# Shaping a nanobody against a Winogradskyella lipocalin-like protein

A lysine stands out in the binding site of this lipocalin-like domain-containing protein from Winogradskyella. It sits on a strand among aromatic side chains, offering a charged hydrogen bond donor on an otherwise largely oily surface.

Target sequence: MRTSIYTLLLLLLFTSCKNENVENSKSVNESKPSEQSTETPLEGNWEMIGFYNYKDNKVIDSFRTNEGYRQVKMFNKNKVMWSKLVPTDSIEWFGYGSYTATDSTLTEQMQYGSSVMNQIIAEQKEFNYKLVVTKNTFSQIRTDDEGNAVYSENYRRIN

Starting nanobody: EVQLQESGGGLVQAGGSLRLSCAASGRTSLIYASGWFRQAPGKEREFVAEILLIKSRTYYADSVKGRFTISRDNAKNTVYLQMNSLKPEDTAVYYCAARIPFGPGYAYWGQGTQVTVSS

In silico complex, binder last:
Amino acid sequence: MRTSIYTLLLLLLFTSCKNENVENSKSVNESKPSEQSTETPLEGNWEMIGFYNYKDNKVIDSFRTNEGYRQVKMFNKNKVMWSKLVPTDSIEWFGYGSYTATDSTLTEQMQYGSSVMNQIIAEQKEFNYKLVVTKNTFSQIRTDDEGNAVYSENYRRIN
Amino acid sequence: EVQLQESGGGLVQAGGSLRLSCAASGRTSLIYASGWFRQAPGKEREFVAEILLIKSRTYYADSVKGRFTISRDNAKNTVYLQMNSLKPEDTAVYYCAARIPFGPGYAYWGQGTQVTVSS
Repeated sequence: MRTSIYTLLLLLLFTSCKNENVENSKSVNESKPSEQSTETPLEGNWEMIGFYNYKDNKVIDSFRTNEGYRQVKMFNKNKVMWSKLVPTDSIEWFGYGSYTATDSTLTEQMQYGSSVMNQIIAEQKEFNYKLVVTKNTFSQIRTDDEGNAVYSENYRRIN
Repeated sequence: EVQLQESGGGLVQAGGSLRLSCAASGRTSLIYASGWFRQAPGKEREFVAEILLIKSRTYYADSVKGRFTISRDNAKNTVYLQMNSLKPEDTAVYYCAARIPFGPGYAYWGQGTQVTVSS
């Protein structure tokens, strides 16, 4: 169930990319469009594998995804979407927006989402994180005003 | 950011009552659920109670059901834990915590308040 929609969207995205705008400009295939210099390391689909809290002396263990919780994030070149399943509540959770990333930072501009997310977005839509990313994992780390870590979302690449 | 501050802890005799408060400040609109945890010396932190602020549903650990009640005052951005029929084994540092939409667990935690139940 979880993979059918995302798998279909991935195939359509690749098909659309093959289908269109870049290839139709045959006379300009030598001059690259002046877009972003590199693909971001976040492109692809990711599933959360851990959530850690950071505090001075003690850390309460965070939820592990094996308790029926699931959260998936999808990034393309400049867009992000996510959804989560929380088995103990019936609230819908999803968001969509734009993002930028460097080797060490992630900034999301949320545009819309589920009902609760829209209330949050109405008050603030920009979310900033420290980023630690490899080919197959990433962590997004929320910091306080002094730069100390508060919590991290930790993901593994699906594809 | 979100900040949480507990109050109301103290020393009480077994069978007595205390009410803990958790005042939230900052971006409190992020909070959709609040909970209480406790940690006794040498023990792991354990769940006590949770209230879903958007649905007013409550959940309790078995060890406190019928004795503890979690409630809220939205106008004050405050969540309460009423603790009745206290036992010496309820002695612990009590922490409030808040859940936000961006992750599965509790993202923000207070500093803790000591509850000591004497026999």

All structures and binding effects described here were predicted by computation, and none was measured in a laboratory.

In the starting model, the nanobody relied mostly on its third complementarity-determining loop, CDR3, whose backbone hydrogen-bonded to that lysine, target Lys84. Each round made one change to the current lead, meaning the best nanobody up to that point, and was judged against it.

## 1. P101V

Binder Pro101, in CDR3, lay against target Trp93, Met117 and Ile120, and its backbone hydrogen-bonded to Lys84. With P101V, predicted binding came out about equal to that of the starting design, which remained the current lead.

Valine kept the backbone bond and the contacts with target Trp93 and Ile120, but no longer reached Met117. The proline ring therefore seemed dispensable when another small hydrophobic residue took its place.

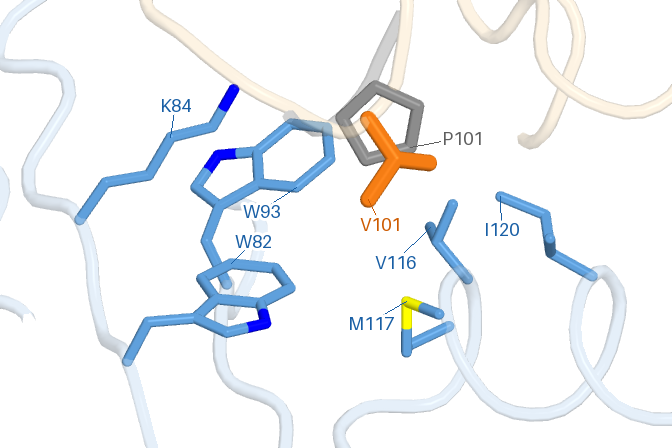
P101V, with the old side chain in gray, the new one in orange, and target Trp82, Lys84, Trp93, Val116, Met117 and Ile120 in blue. Throughout, dashed lines are the polar contacts of just the one model drawn; only those that persist from model to model count as bonds in the text.

## 2. A107Q

Binder Ala107, later in CDR3, touched target Phe51 and Tyr151. For predicted binding, A107Q was beneficial, and it was carried forward.

Glutamine kept both aromatic neighbours and reached target Asn53, forming a hydrogen bond. Amides can both donate and accept such bonds, so this pairing plausibly helped. The nanobody also shifted: its Arg27 gained hydrogen bonds to the backbone of target Gln124 and Glu126, while its Gly103 lost the bond to Lys84. The benefit may thus not have been purely local.

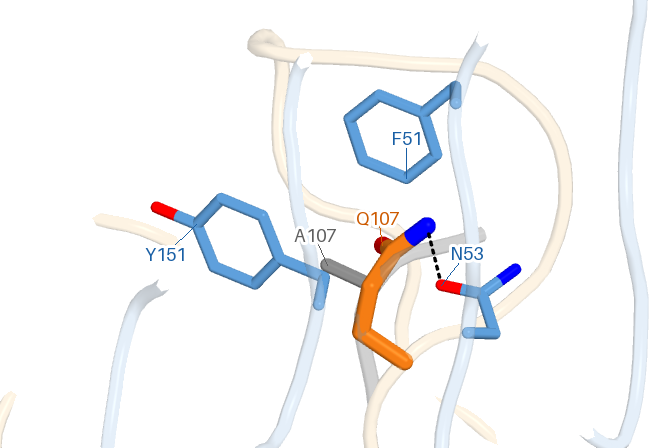
A107Q beside target Phe51, Asn53 and Tyr151.

## 3. I100V

Binder Ile100, in CDR3, rested against target Tyr151. Introduced into the current lead, I100V produced no net change in predicted binding and was not kept.

Valine, one carbon smaller, still reached the tyrosine. Binder Arg27 lost its recently acquired hydrogen bonds, while binder Glu1 gained a backbone bond to target Asp145. These peripheral contacts either offset one another or counted for little.

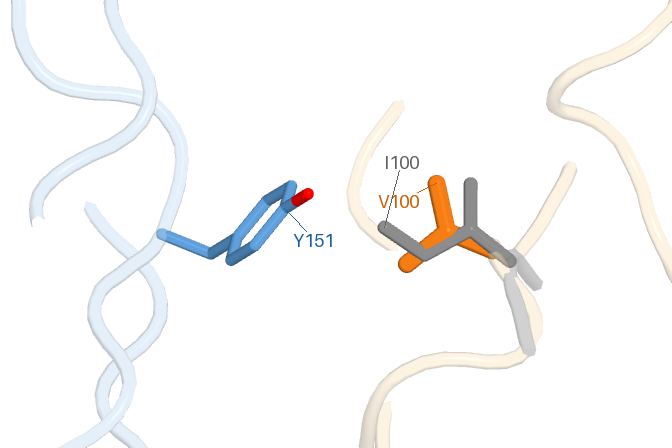
I100V beside target Tyr151.

## 4. F102L

Binder Phe102, in the middle of CDR3, nestled against target Met117 and Phe127, with its backbone bonded to Lys84. For F102L, the model expected binding to fall sharply, and phenylalanine stayed.

The variant could not be placed reliably on the target, leaving no new contacts to interpret. Leucine is hydrophobic but lacks a broad, flat ring, and this patch probably needed that shape to meet its methionine and aromatic side chains.

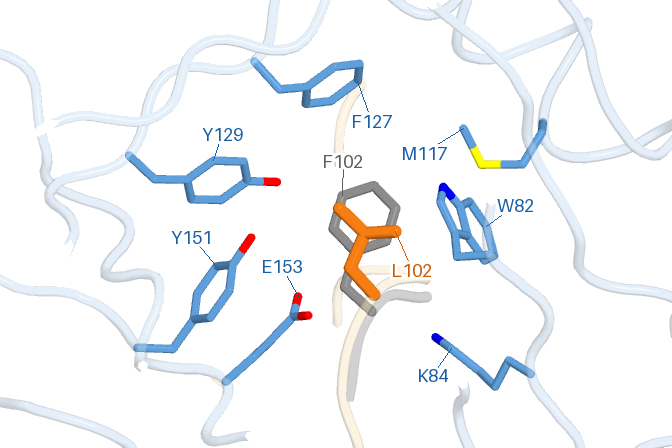
F102L among target residues including Trp82, Lys84, Met117 and Phe127.

## 5. P104I

Binder Pro104, in CDR3, contacted target Phe51 and Phe63 and made a backbone hydrogen bond to Asn53. With P104I, predicted binding came out stronger than for the current lead, so the change joined A107Q.

Isoleucine preserved those interactions and extended to target Tyr69, Lys84 and Val86. Its larger, branched side chain probably filled this aromatic patch more completely. The binder also repositioned, forming salt bridges from its Arg27 to target Asp145 and from its Arg99 to target Asp89, which may have contributed.

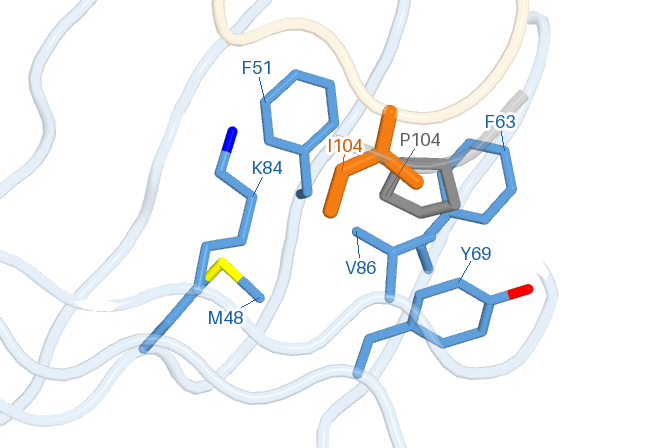
P104I with target Met48, Phe51, Phe63, Tyr69, Lys84 and Val86.

## 6. G105L

Binder Gly105, in CDR3, only grazed target Asn53 and Phe63. For predicted binding, G105L was very harmful, and it was discarded.

Leucine reached target Phe51, Asn53, Asp61, Ser62 and Phe63. However, the backbone hydrogen bonds from binder Phe102 to target Lys84 and from binder Ile104 to target Asn53 disappeared. Glycine permits backbone angles that other residues resist, so accommodating leucine probably distorted the loop, at a cost the added contacts could not repay.

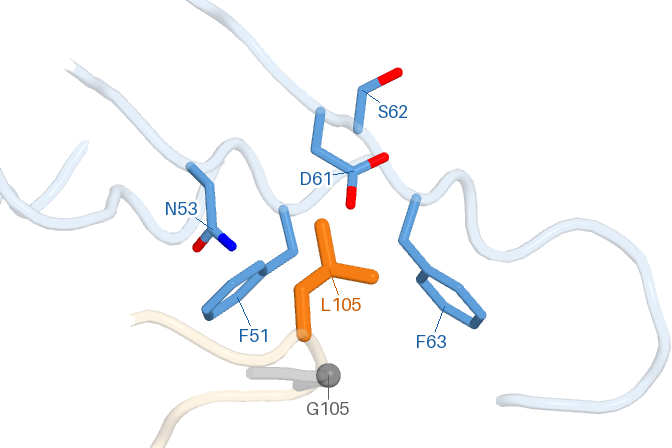
G105L with target Phe51, Asn53, Asp61, Ser62 and Phe63.

## 7. P101I

In the current lead, binder Pro101 touched target Ile120 and made a backbone hydrogen bond to Tyr151. Introducing P101I produced a gain in predicted binding, and the current lead became P101I/P104I/A107Q.

Isoleucine itself contacted only target Ile120, but neighbouring binder Phe102 gained contacts with target Trp93 and Ile120. The salt bridge from binder Arg99 was lost. The benefit may have been indirect, through better seating of the phenylalanine. Valine had been neutral here, but it was tried in an earlier design, so either isoleucine's extra carbon or the altered loop could account for the difference.

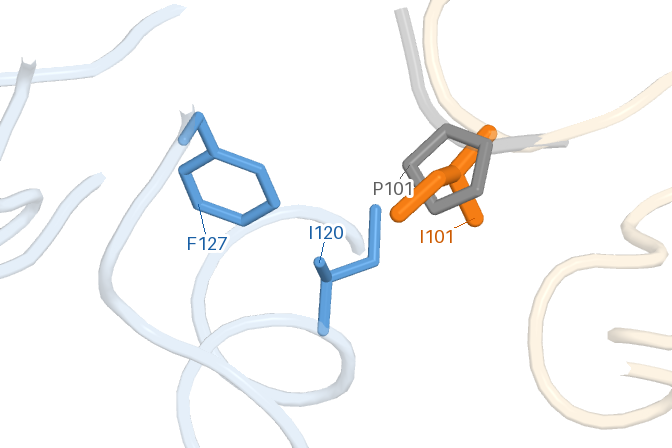
P101I beside target Ile120 and Phe127.

## 8. I104G

Binder Ile104 lay against target Phe51, Phe63, Tyr69 and Lys84, with its backbone bonded to Asn53. For I104G, the model expected binding to drop steeply, and the current lead was retained.

No dependable arrangement of the complex emerged. Removing the side chain presumably left the aromatic patch uncovered and made the loop more flexible, with three glycines in a row. This agreed with the earlier preference for isoleucine over the smaller proline.

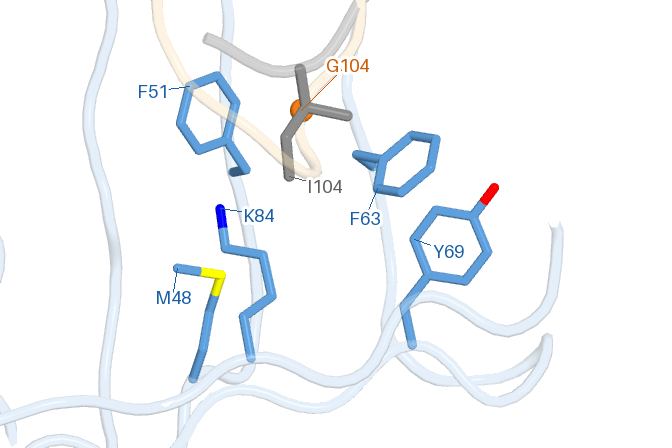
I104G with target Met48, Phe51, Phe63, Tyr69 and Lys84.

## 9. G105L

Binder Gly105 still made only glancing contact with target Asn53 and Phe63, now in a loop carrying Ile101. With G105L, predicted binding came out far weaker than for the current lead, so glycine stayed.

Leucine again spread across target Phe51, Asn53 and Asp61 through Phe63, and binder Phe102 and Ile104 again lost their backbone hydrogen bonds. A new backbone bond from binder Tyr106 to target Asn53 evidently did not compensate. Seeing this in two backgrounds strengthened the inference that leucine disturbed the loop's shape.

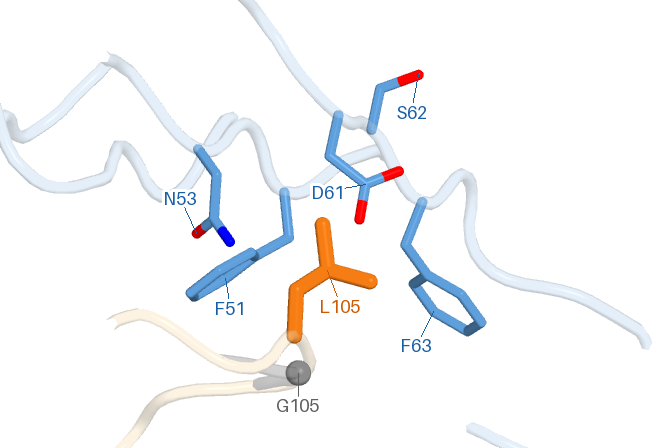
G105L beside target Phe51, Asn53, Asp61, Ser62 and Phe63.

## 10. I100L

Binder Ile100 still leaned on target Tyr151. For predicted binding, I100L was inconsequential, and it was not adopted.

Leucine merely brushed target Arg142, Vall50 and Tyr151. Since neither shortening the side chain nor moving its branch mattered much, close packing at this position seemed to contribute little.

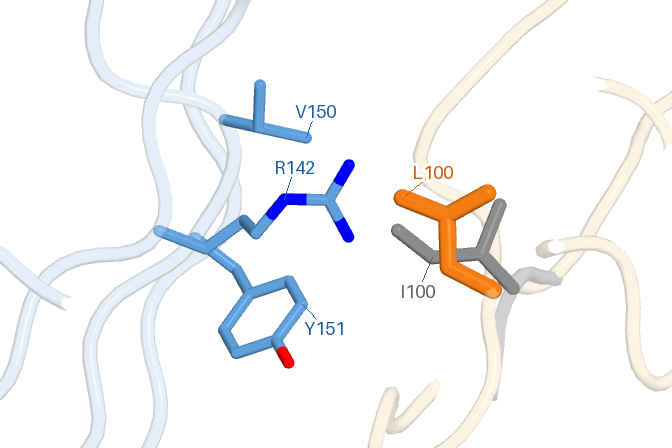
I100L near target Arg142, Val150 and Tyr151.

## 11. Y59D

Binder Tyr59, in CDR2, had no consistent contact with the target. Introduced into the current lead, Y59D left predicted binding essentially unchanged and was not kept.

Aspartate found no steady partner either. Even exchanging an aromatic ring for a negative charge had little effect, probably because the position lay outside the interface.

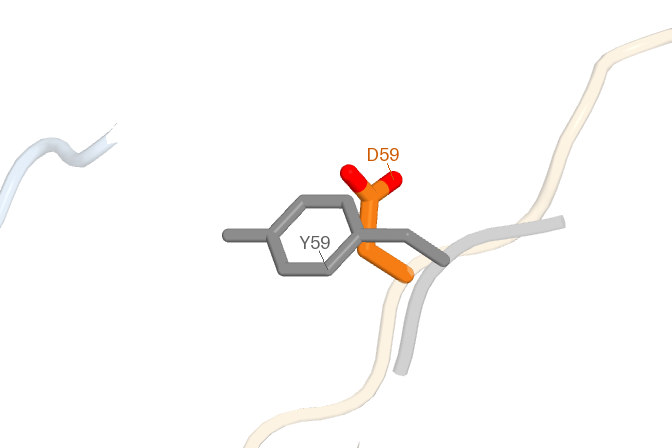
Y59D, with no target residue close enough to be drawn.

## 12. L53R

Binder Leu53, also in CDR2, had no lasting partner on the target. For L53R, the model expected binding to hold, and the current lead stayed as it was.

Arginine formed a salt bridge with target Glu123. Charged groups at an interface's edge give up favorable interactions with water in order to pair, which may explain why the new bridge brought no net benefit.

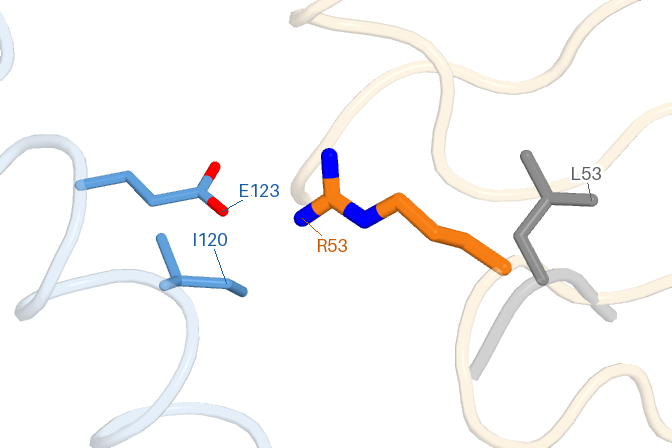
L53R near target Ile120 and Glu123.

## 13. I104K

Binder Ile104 contacted target Phe51, Phe63, Tyr69 and Lys84 through its side chain. With I104K, predicted binding came out weaker than for the current lead, and isoleucine was retained.

Lysine kept the backbone bond to target Asn53, but its side chain lay only against Phe63. The nanobody shifted, and its Phe102 lost the bond to target Lys84. A positive charge probably suited this oily patch poorly, especially near another lysine. Its hydrocarbon stem still offered some packing, perhaps explaining why the loss was milder than with glycine.

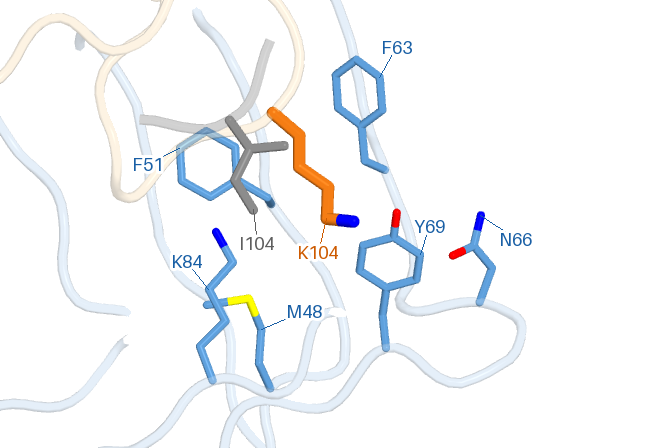
I104K with target Met48, Phe51, Phe63, Asn66, Tyr69 and Lys84.

## 14. Q107F

Binder Gln107 hydrogen-bonded to target Asn53 and also lay against Val150 and Tyr151. For predicted binding, Q107F was severely harmful, and it was dropped.

Phenylalanine touched the same residues and added target Phe51, but could not make the hydrogen bond. Binder Ile104 lost contact with target Lys84, as did binder Tyr108 with target Val150. Together with the gain over alanine, this suggested that the position rewarded a polar partner for Asn53 more than bulk.

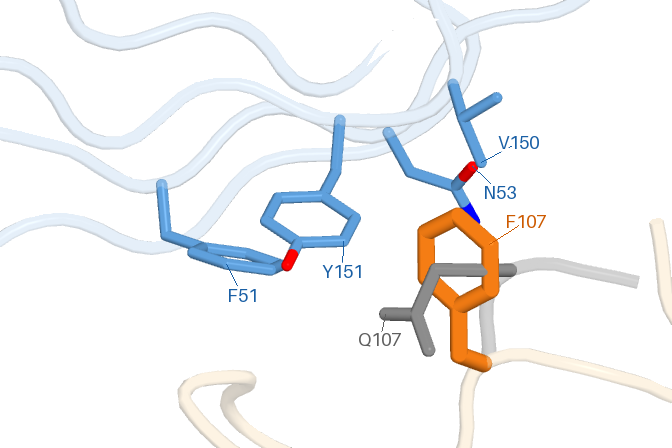
Q107F beside target Phe51, Asn53, Val150 and Tyr151.

## 15. G103A

Binder Gly103, in CDR3, lightly skimmed target Phe51, Lys84 and Tyr151. Introducing G103A produced no net change in predicted binding, so glycine remained.

The added methyl group met target Phe51 and Tyr151, while binder Ile104 lost its contact with Lys84. There appeared to be room for a small side chain, with any gain perhaps offset next door.

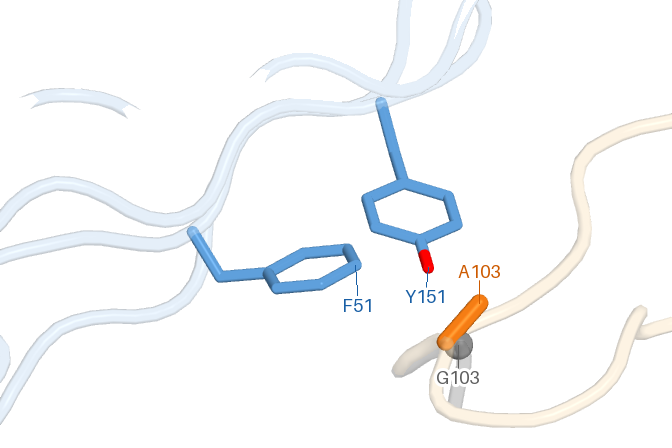
G103A beside target Phe51 and Tyr151.

## 16. G103L

Binder Gly103, still in faint contact with target Phe51, Lys84 and Tyr151, was next replaced by leucine. For G103L, the model expected binding to fall markedly, and the change was rejected.

The prediction gave no trustworthy placement of the nanobody. A space that accepted alanine was probably too tight for leucine, although there were no contacts to confirm this.

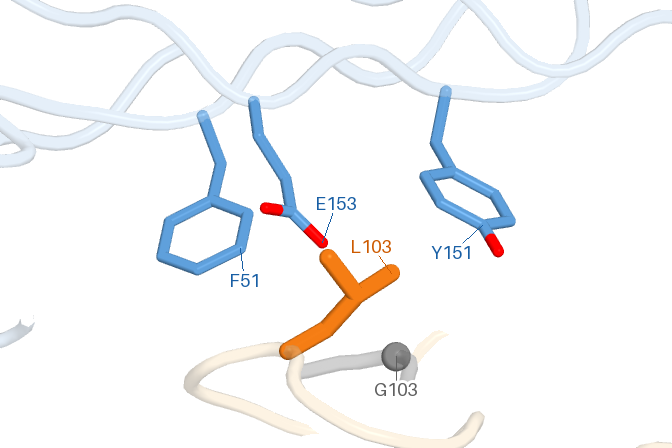
G103L with target Phe51, Tyr151 and Glu153.

## The resulting design

The best design carried P101I/P104I/A107Q, all in CDR3. It was predicted to bind far better than the starting nanobody, with a confidently modelled interface.

Final sequence: EVQLQESGGGLVQAGGSLRLSCAASGRTSLIYASGWFRQAPGKEREFVAEILLIKSRTYYADSVKGRFTISRDNAKNTVYLQMNSLKPEDTAVYYCAARIIFGIGYQYWGQGTQVTVSS

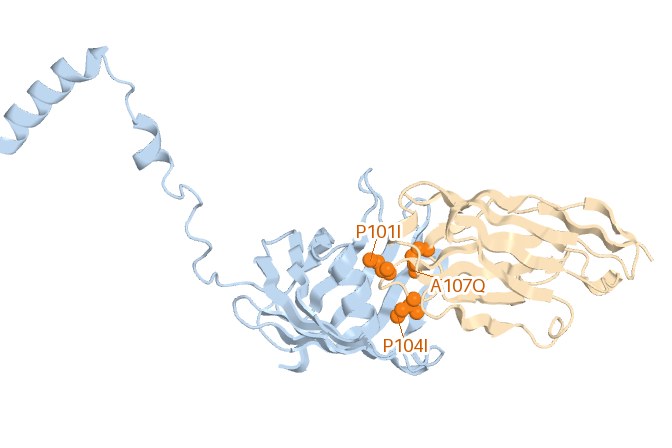
The whole final complex, with the target in pale blue, the binder in pale orange and the side chains of P101I/P104I/A107Q as orange spheres.

## What this target wants from a binder

The predictions favor a CDR3 with two hydrophobic anchors. One is an aromatic ring at binder position 102, against target Trp82, Trp93, Met117, Ile120 and Phe127, apparently helped by isoleucine at 101. The other is a branched hydrophobic side chain at 104, against target Phe51, Phe63 and Tyr69. They also favor backbone hydrogen bonds from these anchors to target Lys84 and Asn53, and a glutamine at 107 to pair with Asn53.

Around the anchors, the predictions favor small residues: glycine or alanine at binder position 103, and glycine at 105. They disfavor leucine at 102, 103 or 105, glycine or a positive charge at 104, and phenylalanine at 107. Binder positions 53, 59 and 100 tolerated the changes tried without benefit. Overall, the predictions favor filling the target's hydrophobic patches only where the loop can also keep its hydrogen bonds to Lys84 and Asn53.